# Designing a minibinder for a Corynebacterium DUF4259 protein

The target is a DUF4259 domain-containing protein from Corynebacterium.

Target sequence: MGTWNYGPFDNDHALDAVRALADGSFKMDRFRFDCGELPLDSAQAEVVVALVAVMNGHLPSDEFEEALAFEFSFHDRIWLRRQVRALLTSRDSDLYEQWQEAGELDQWLAATRYATGVSRRARRRTAKATRKRARG

Starting binder sequence: SVKEKIKKIEKEIAKLEKEVLKRLRRQGLKEKLSYVEDYADEFERFKALYKKGMITEEQFLKIAKKYLKYLKKMMALLKKIEAAQ

A model of the two together, with the target as the first chain:
Amino acid sequence: MGTWNYGPFDNDHALDAVRALADGSFKMDRFRFDCGELPLDSAQAEVVVALVAVMNGHLPSDEFEEALAFEFSFHDRIWLRRQVRALLTSRDSDLYEQWQEAGELDQWLAATRYATGVSRRARRRTAKATRKRARG
Amino acid sequence: SVKEKIKKIEKEIAKLEKEVLKRLRRQGLKEKLSYVEDYADEFERFKALYKKGMITEEQFLKIAKKYLKYLKKMMALLKKIEAAQ
Repeated sequence: MGTWNYGPFDNDHALDAVRALADGSFKMDRFRFDCGELPLDSAQAEVVVALVAVMNGHLPSDEFEEALAFEFSFHDRIWLRRQVRALLTSRDSDLYEQWQEAGELDQWLAATRYATGVSRRARRRTAKATRKRARG
Repeated sequence: SVKEKIKKIEKEIAKLEKEVLKRLRRQGLKEKLSYVEDYADEFERFKALYKKGMITEEQFLKIAKKYLKYLKKMMALLKKIEAAQ
């Protein structure tokens, strides 16, 4: 399977995952089990980025529109977002190092943050800001 | 009504979330604190969807019940940790 650019859907692993989301066959529990508690390998990382990009409303093209209807559980959404956050900040990640060695790390980080809506968690001030409550 | 159940559960969540975060900070449990903060952030995202009418009252209530259950589990853990000190 190949990777042809730094975008969230510019690789075969991402496209396979989005197809599985669109036809309802993606096995989130199986995927998480296979990842275990170890750092993600490059294929797993590419899938995670694609999943979170879809959660954030992005698609490779409108032919995959049905992927937006895939329901992730509360727990799976948090797990996925945490995986992207770790990926974007971990120098020990294979995918991070691959883009760094390719000289395209900044482009990959920017594209990934945009597509997933995930950024580095700001220290305590972001925690305070995220506790803003709707009145009502 | 579902609307009234939502008001009640949001109140309970706010109270318990505040207490869980306070105790986690006091105990220096950084990893658990980070997880609870992520759950709180995700709950705020669901609240936003609910306010925009993008999910139903029933869907939002289901999500709130799961989050409350998580907070109760965390409080139980904190009480065990504090009892062992």

All structures here are computer-generated, and the effects on binding are predicted from them rather than measured.

## Around the middle of the binder's second helix

Q: Can D41H, in the binder's second helix, be regarded as beneficial for engaging the target?

A: No, it is predicted to be detrimental. D41 forms a salt bridge with target R121, whereas the histidine variant cannot be placed reliably on the target. Histidine is mostly neutral, so the lost negative charge is a likely cause. The starting design remains the parent sequence, on which the next round builds.

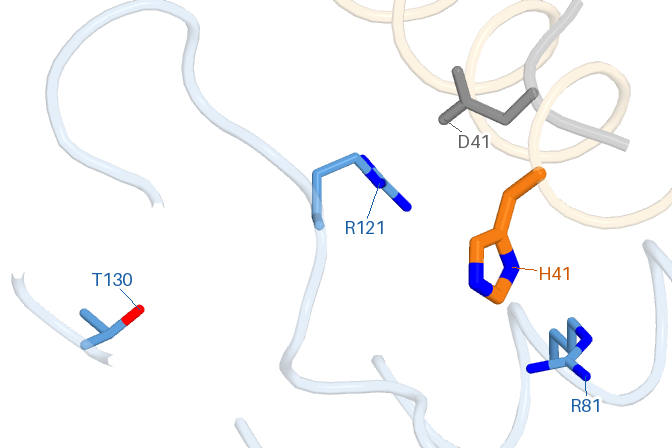
D41H near target R81, R121 and T130, with the old side chain gray, the new one orange and target residues blue. Only one of the repeated predictions is pictured each time, with dashes for its possible hydrogen bonds; some don't hold up in repeat predictions, and the text doesn't count them.

Q: In the computational model, does E42K tighten or loosen the complex?

A: It loosens the modelled complex. E42 lies against target F74 and I78 and pairs its charge with R77 and R81. Lysine would probably repel those arginines, and no dependable binding arrangement emerges.

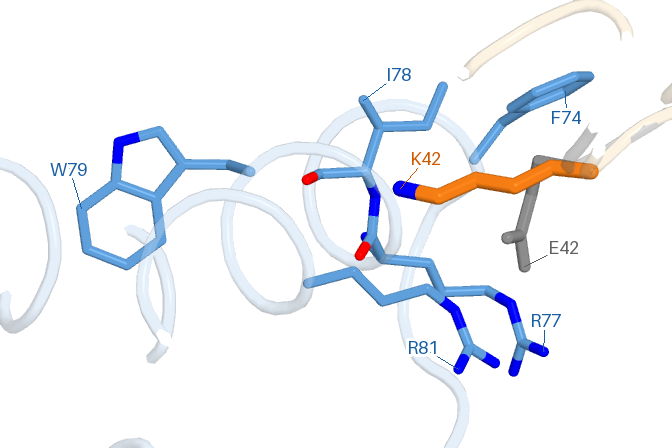
E42K laid onto the parent's pose, beside target F74, R77, I78 and R81.

Q: Does L21V+E42W favour or disfavour binding?

A: It disfavours predicted binding. L21, in the first helix, has no stable contact with the target, while tryptophan cannot keep E42's salt bridges. The binder's placement becomes uncertain. Losing the acid is a plausible cause, but the effect of L21V cannot be separated out.

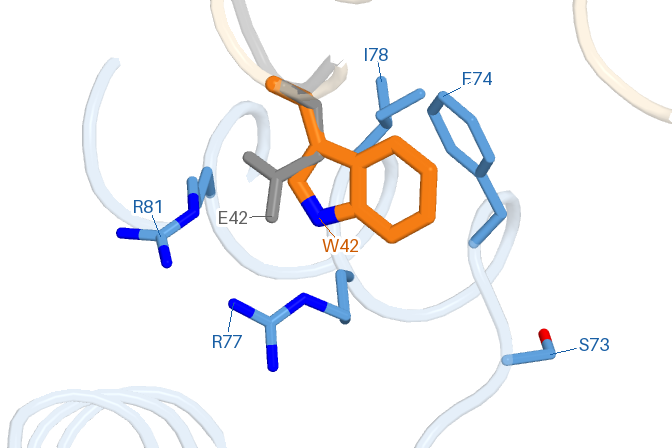
E42W laid onto the parent's pose, near target F74, R77, I78 and R81.

Q: Does E44W+R45Q leave the target bound more firmly than the parent sequence does?

A: No, less firmly, by prediction. E44 makes no lasting target contact, and R45 rests against target R81 despite their like charges. Removing that repulsion might seem helpful, yet the variant has no convincing docked position. Either substitution could be responsible.

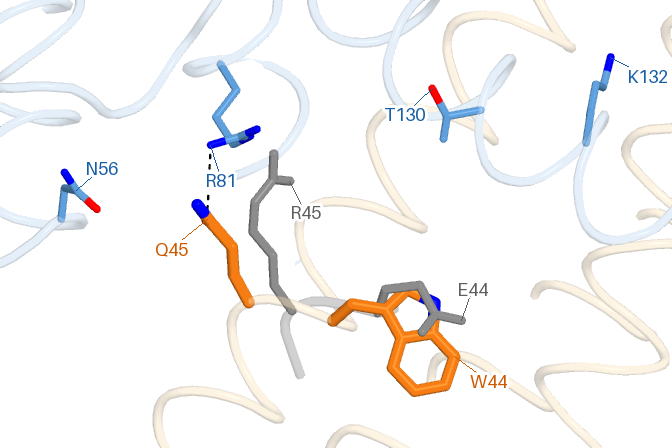
E44W+R45Q with target N56, R81, T130 and K132.

Q: Could you check whether E42F gives the target a stronger partner?

A: It gives a weaker predicted partner, again with no trustworthy placement. Phenylalanine could in principle suit target F74 and I78, but offers no charge to R77 and R81. Together with the lysine and tryptophan variants, this suggests that binder position 42 needs an acid.

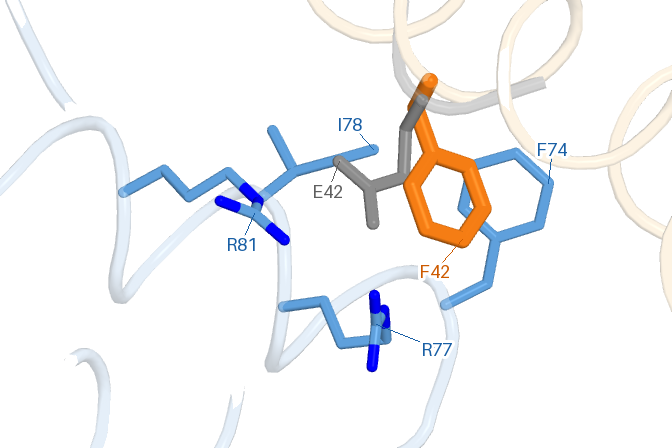
E42F laid onto the parent's pose, among target F74, R77, I78 and R81.

Q: What is the expected effect of A40Q on binding?

A: It is expected to enhance binding. Neither alanine nor glutamine touches the target consistently here. The binder shifts its position, but the contacts do not explain the gain. A40Q joins the parent sequence.

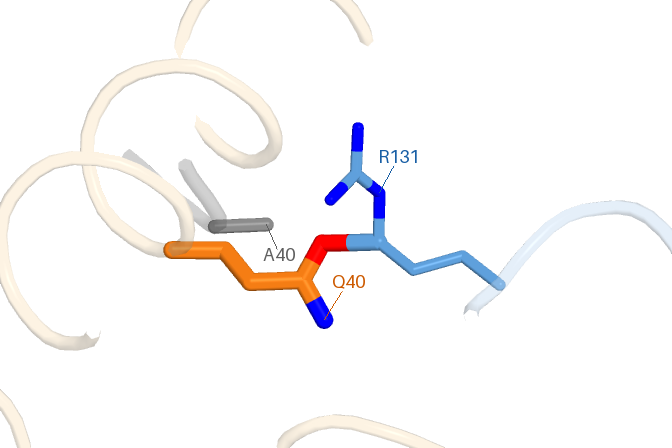
A40Q with target R131.

## The third helix near target F74

Q: Can K66A be regarded as beneficial for engaging the target?

A: Yes, the predicted benefit is large. K66 has no persistent target contact, whereas alanine sits against target F74. The binder also moves: its E31 regains a salt bridge with target R82, its Y35 meets target I78, and its E37 lies against target R124. A small nonpolar side chain probably lets the helix settle against the aromatic ring more easily than a long, charged one. K66A is carried forward with A40Q.

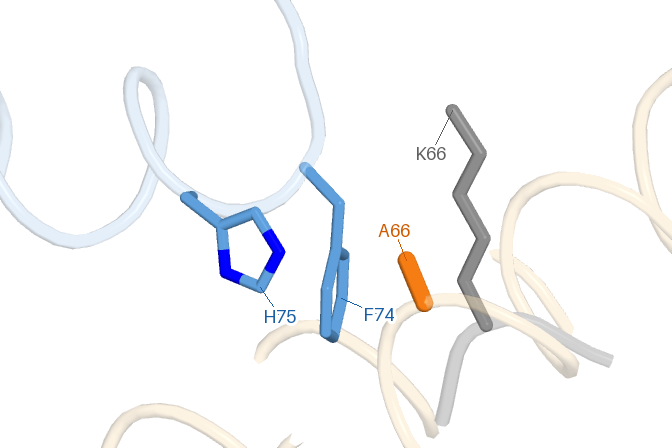
K66A beside target F74 and H75.

## The early turns of the second helix

Q: Does Y35L+D41E tighten or loosen the modelled complex?

A: Neither; predicted binding is about the same. Leucine keeps Y35's contact with target R82 but not with I78. D41, which now pairs with target R124, becomes a glutamate with no regular partner, and binder E31 loses its bridge to R82. These contacts may be dispensable, or the substitutions may offset each other. The pair is not kept.

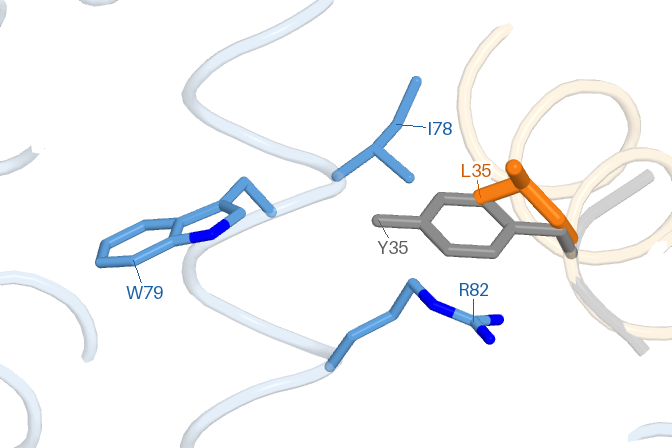
Y35L with target I78, W79 and R82.

Q: Would you say E37K favours or disfavours binding?

A: It disfavours binding in the model. E37 forms salt bridges with target R121 and R124. Lysine gives these up and puts a positive charge near R124, probably turning attraction into repulsion.

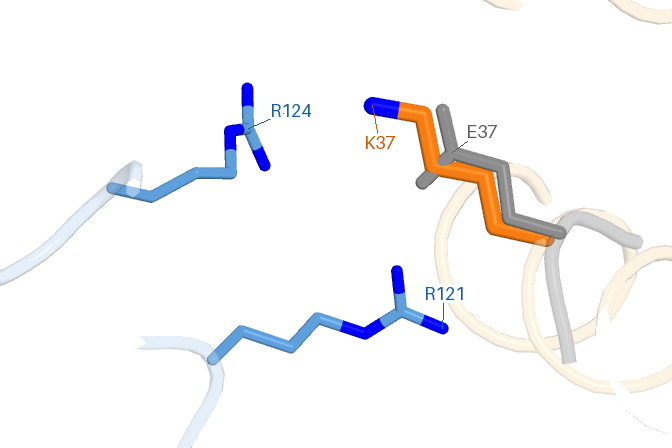
E37K with target R121 and R124.

Q: Does E37W+Y39V leave the target more firmly bound?

A: No, the predicted hold is far weaker. Tryptophan trades E37's salt bridges for contact with target R125. Y39 lies against target F74, H75 and I78 and hydrogen-bonds to H75; valine reaches only F74 and I78. The binder shifts, bringing its Y70 against H75. Both substitutions remove polar interactions, so both may contribute.

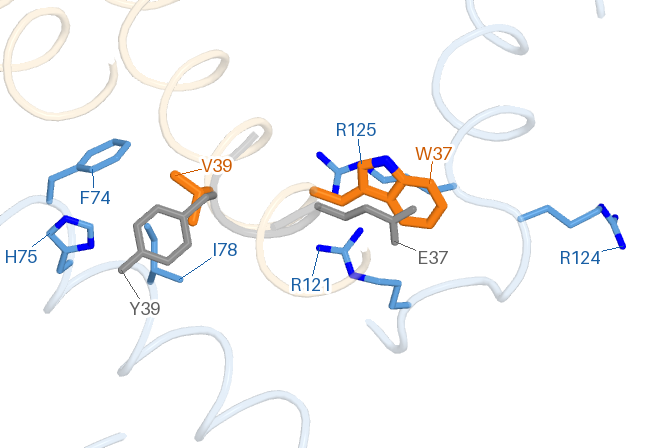
E37W+Y39V with target F74, H75, I78, R121, R124 and R125.

## Lysines around the interface

Q: Does K62Y, in the third helix, give the target a stronger partner than the parent sequence?

A: No, a roughly equivalent one is predicted. K62 forms a salt bridge with target E71, while tyrosine finds no stable contact. The bridge seems to add little, as is common for charge pairs exposed to water. K62 stays.

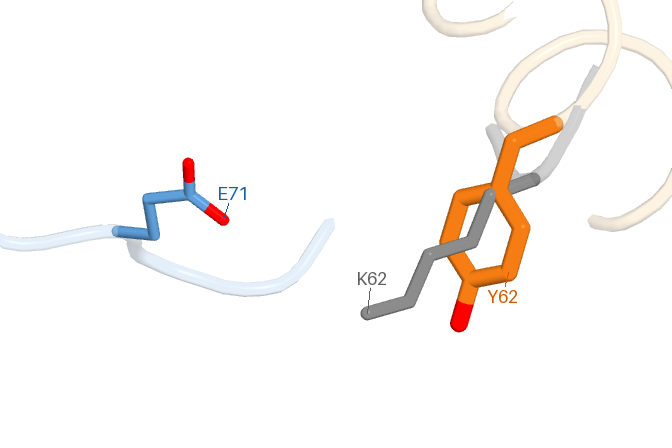
K62Y with target E71.

Q: What effect on binding is expected from K51Q?

A: Essentially none is expected. K51 touches G136, the target's last residue, and glutamine does not maintain that contact. Chain ends are often mobile, which may make them poor anchors. The parent sequence is unchanged.

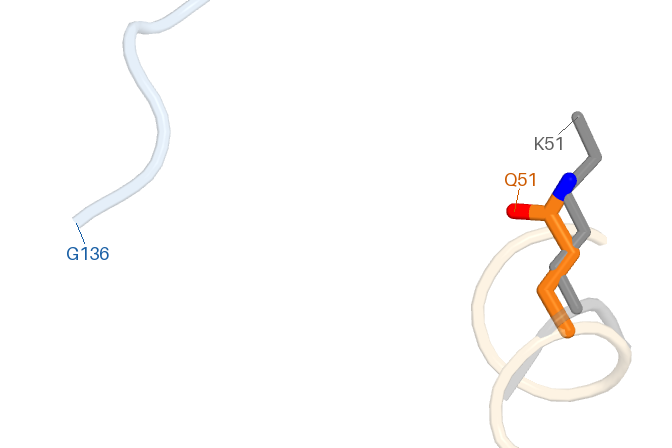
K51Q with target G136.

## Along the target-facing side of the second helix

Q: Can Y39M be considered beneficial for engaging the target?

A: No, it is predicted to be highly detrimental. Methionine still meets target F74 and I78 but loses both the packing and the hydrogen bond with H75. As the binder shifts, its Y35 hydrogen-bonds to H75 and its D38 meets I78, while its E31, S34 and Y35 each lose an interaction with target R82. Y39 may therefore set the orientation of the whole helix, which nonpolar contact alone seems unable to do.

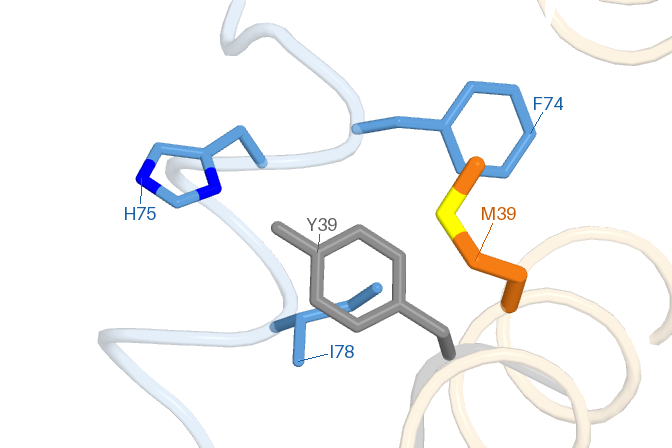
Y39M with target F74, H75 and I78.

Q: In the model, does D41Q tighten or loosen the complex?

A: It loosens the modelled complex. The salt bridge to target R124 dwindles to a glancing contact, and binder E37 no longer rests against that arginine. Histidine also fares poorly here, while the variant with glutamate holds level without a bridge. Negative charge near the target's arginines may thus matter more than a particular pairing.

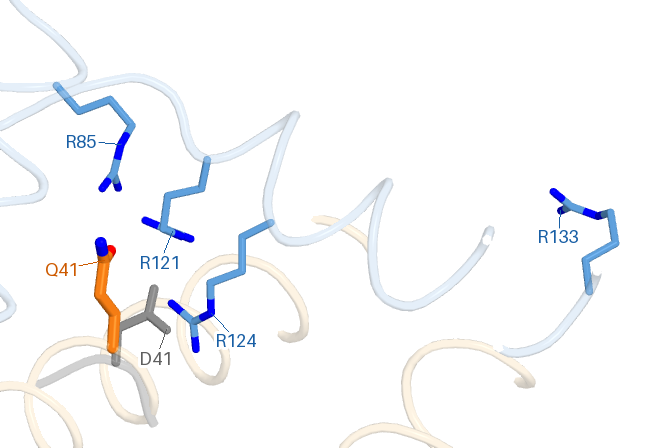
D41Q with target R85, R121, R124 and R133.

Q: Does E31Q+Y39E favour or disfavour binding?

A: It strongly disfavours predicted binding. E31Q removes the charge that pairs with target R82, and Y39E replaces the ring beside target F74, H75 and I78 with an acid. No reliable complex is obtained. The other Y39 variants make the lost tyrosine the likelier cause, though this round does not isolate it.

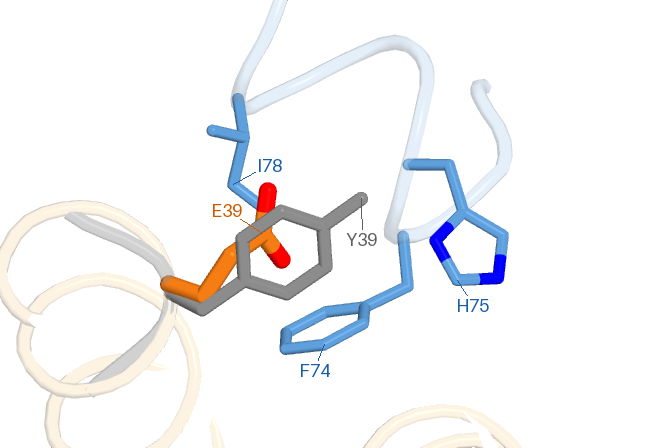
Y39E laid onto the parent's pose, beside target F74, H75 and I78.

Q: Does Y35L+F46Q leave the target bound more firmly than the parent sequence does?

A: Yes, more firmly, according to the prediction. Leucine again keeps target R82 and gives up I78. F46 lies against target F74 and R77, whereas glutamine only grazes R77. Binder E31 loses its bridge to R82, and binder E37 and E42 lose their packing against target R124 and R81, respectively. These losses do not explain the improvement, and neither substitution is tested alone. Both are carried forward.

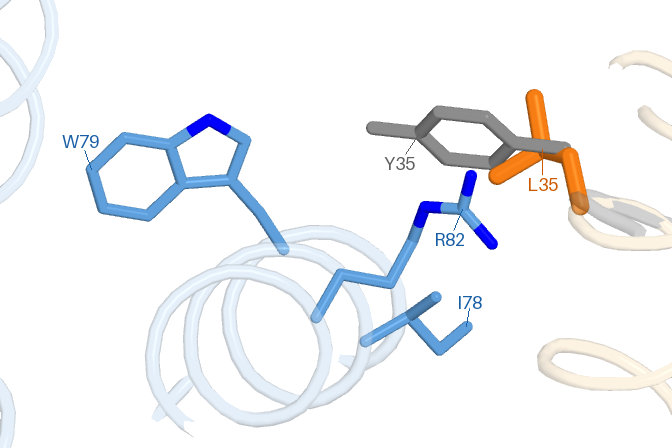
Y35L beside target I78, W79 and R82.

## The whole interface

The best design overall is Y35L+A40Q+F46Q+K66A, predicted to bind far better than the start and modelled with a confident interface.

Its sequence: SVKEKIKKIEKEIAKLEKEVLKRLRRQGLKEKLSLVEDYQDEFERQKALYKKGMITEEQFLKIAKAYLKYLKKMMALLKKIEAAQ

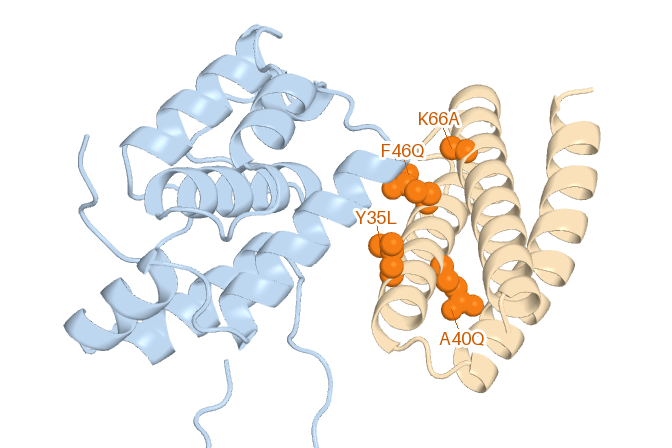
The final complex, with the target pale blue, the binder pale orange and the side chains of Y35L+A40Q+F46Q+K66A as orange spheres.

The predictions favour an acidic second helix facing the target's arginines. Binder E42 pairs with target R77 and R81, binder E37 with R121, and binder D38, which is never varied, with R82, R85 and R121. An acid is also preferred at binder position 41, although it has no steady partner in the best design. Binder S34 adds hydrogen bonds to target R82 and R121, and binder L35 rests against R82.

Around target F74, H75 and I78, the predictions favour tyrosine at binder position 39, supplying both a ring and a hydrogen bond, and a small nonpolar residue such as alanine at 66. Binder F43, I63 and Y67, also never varied, complete the packing around F74. Binder positions 51 and 62 tolerate the substitutions tried, and 35 and 46 need not be aromatic.

The changes to avoid, on these predictions, are neutral or positive residues at binder positions 37, 41 and 42, a lysine at 66, and the replacement of Y39 with an aliphatic or acidic side chain.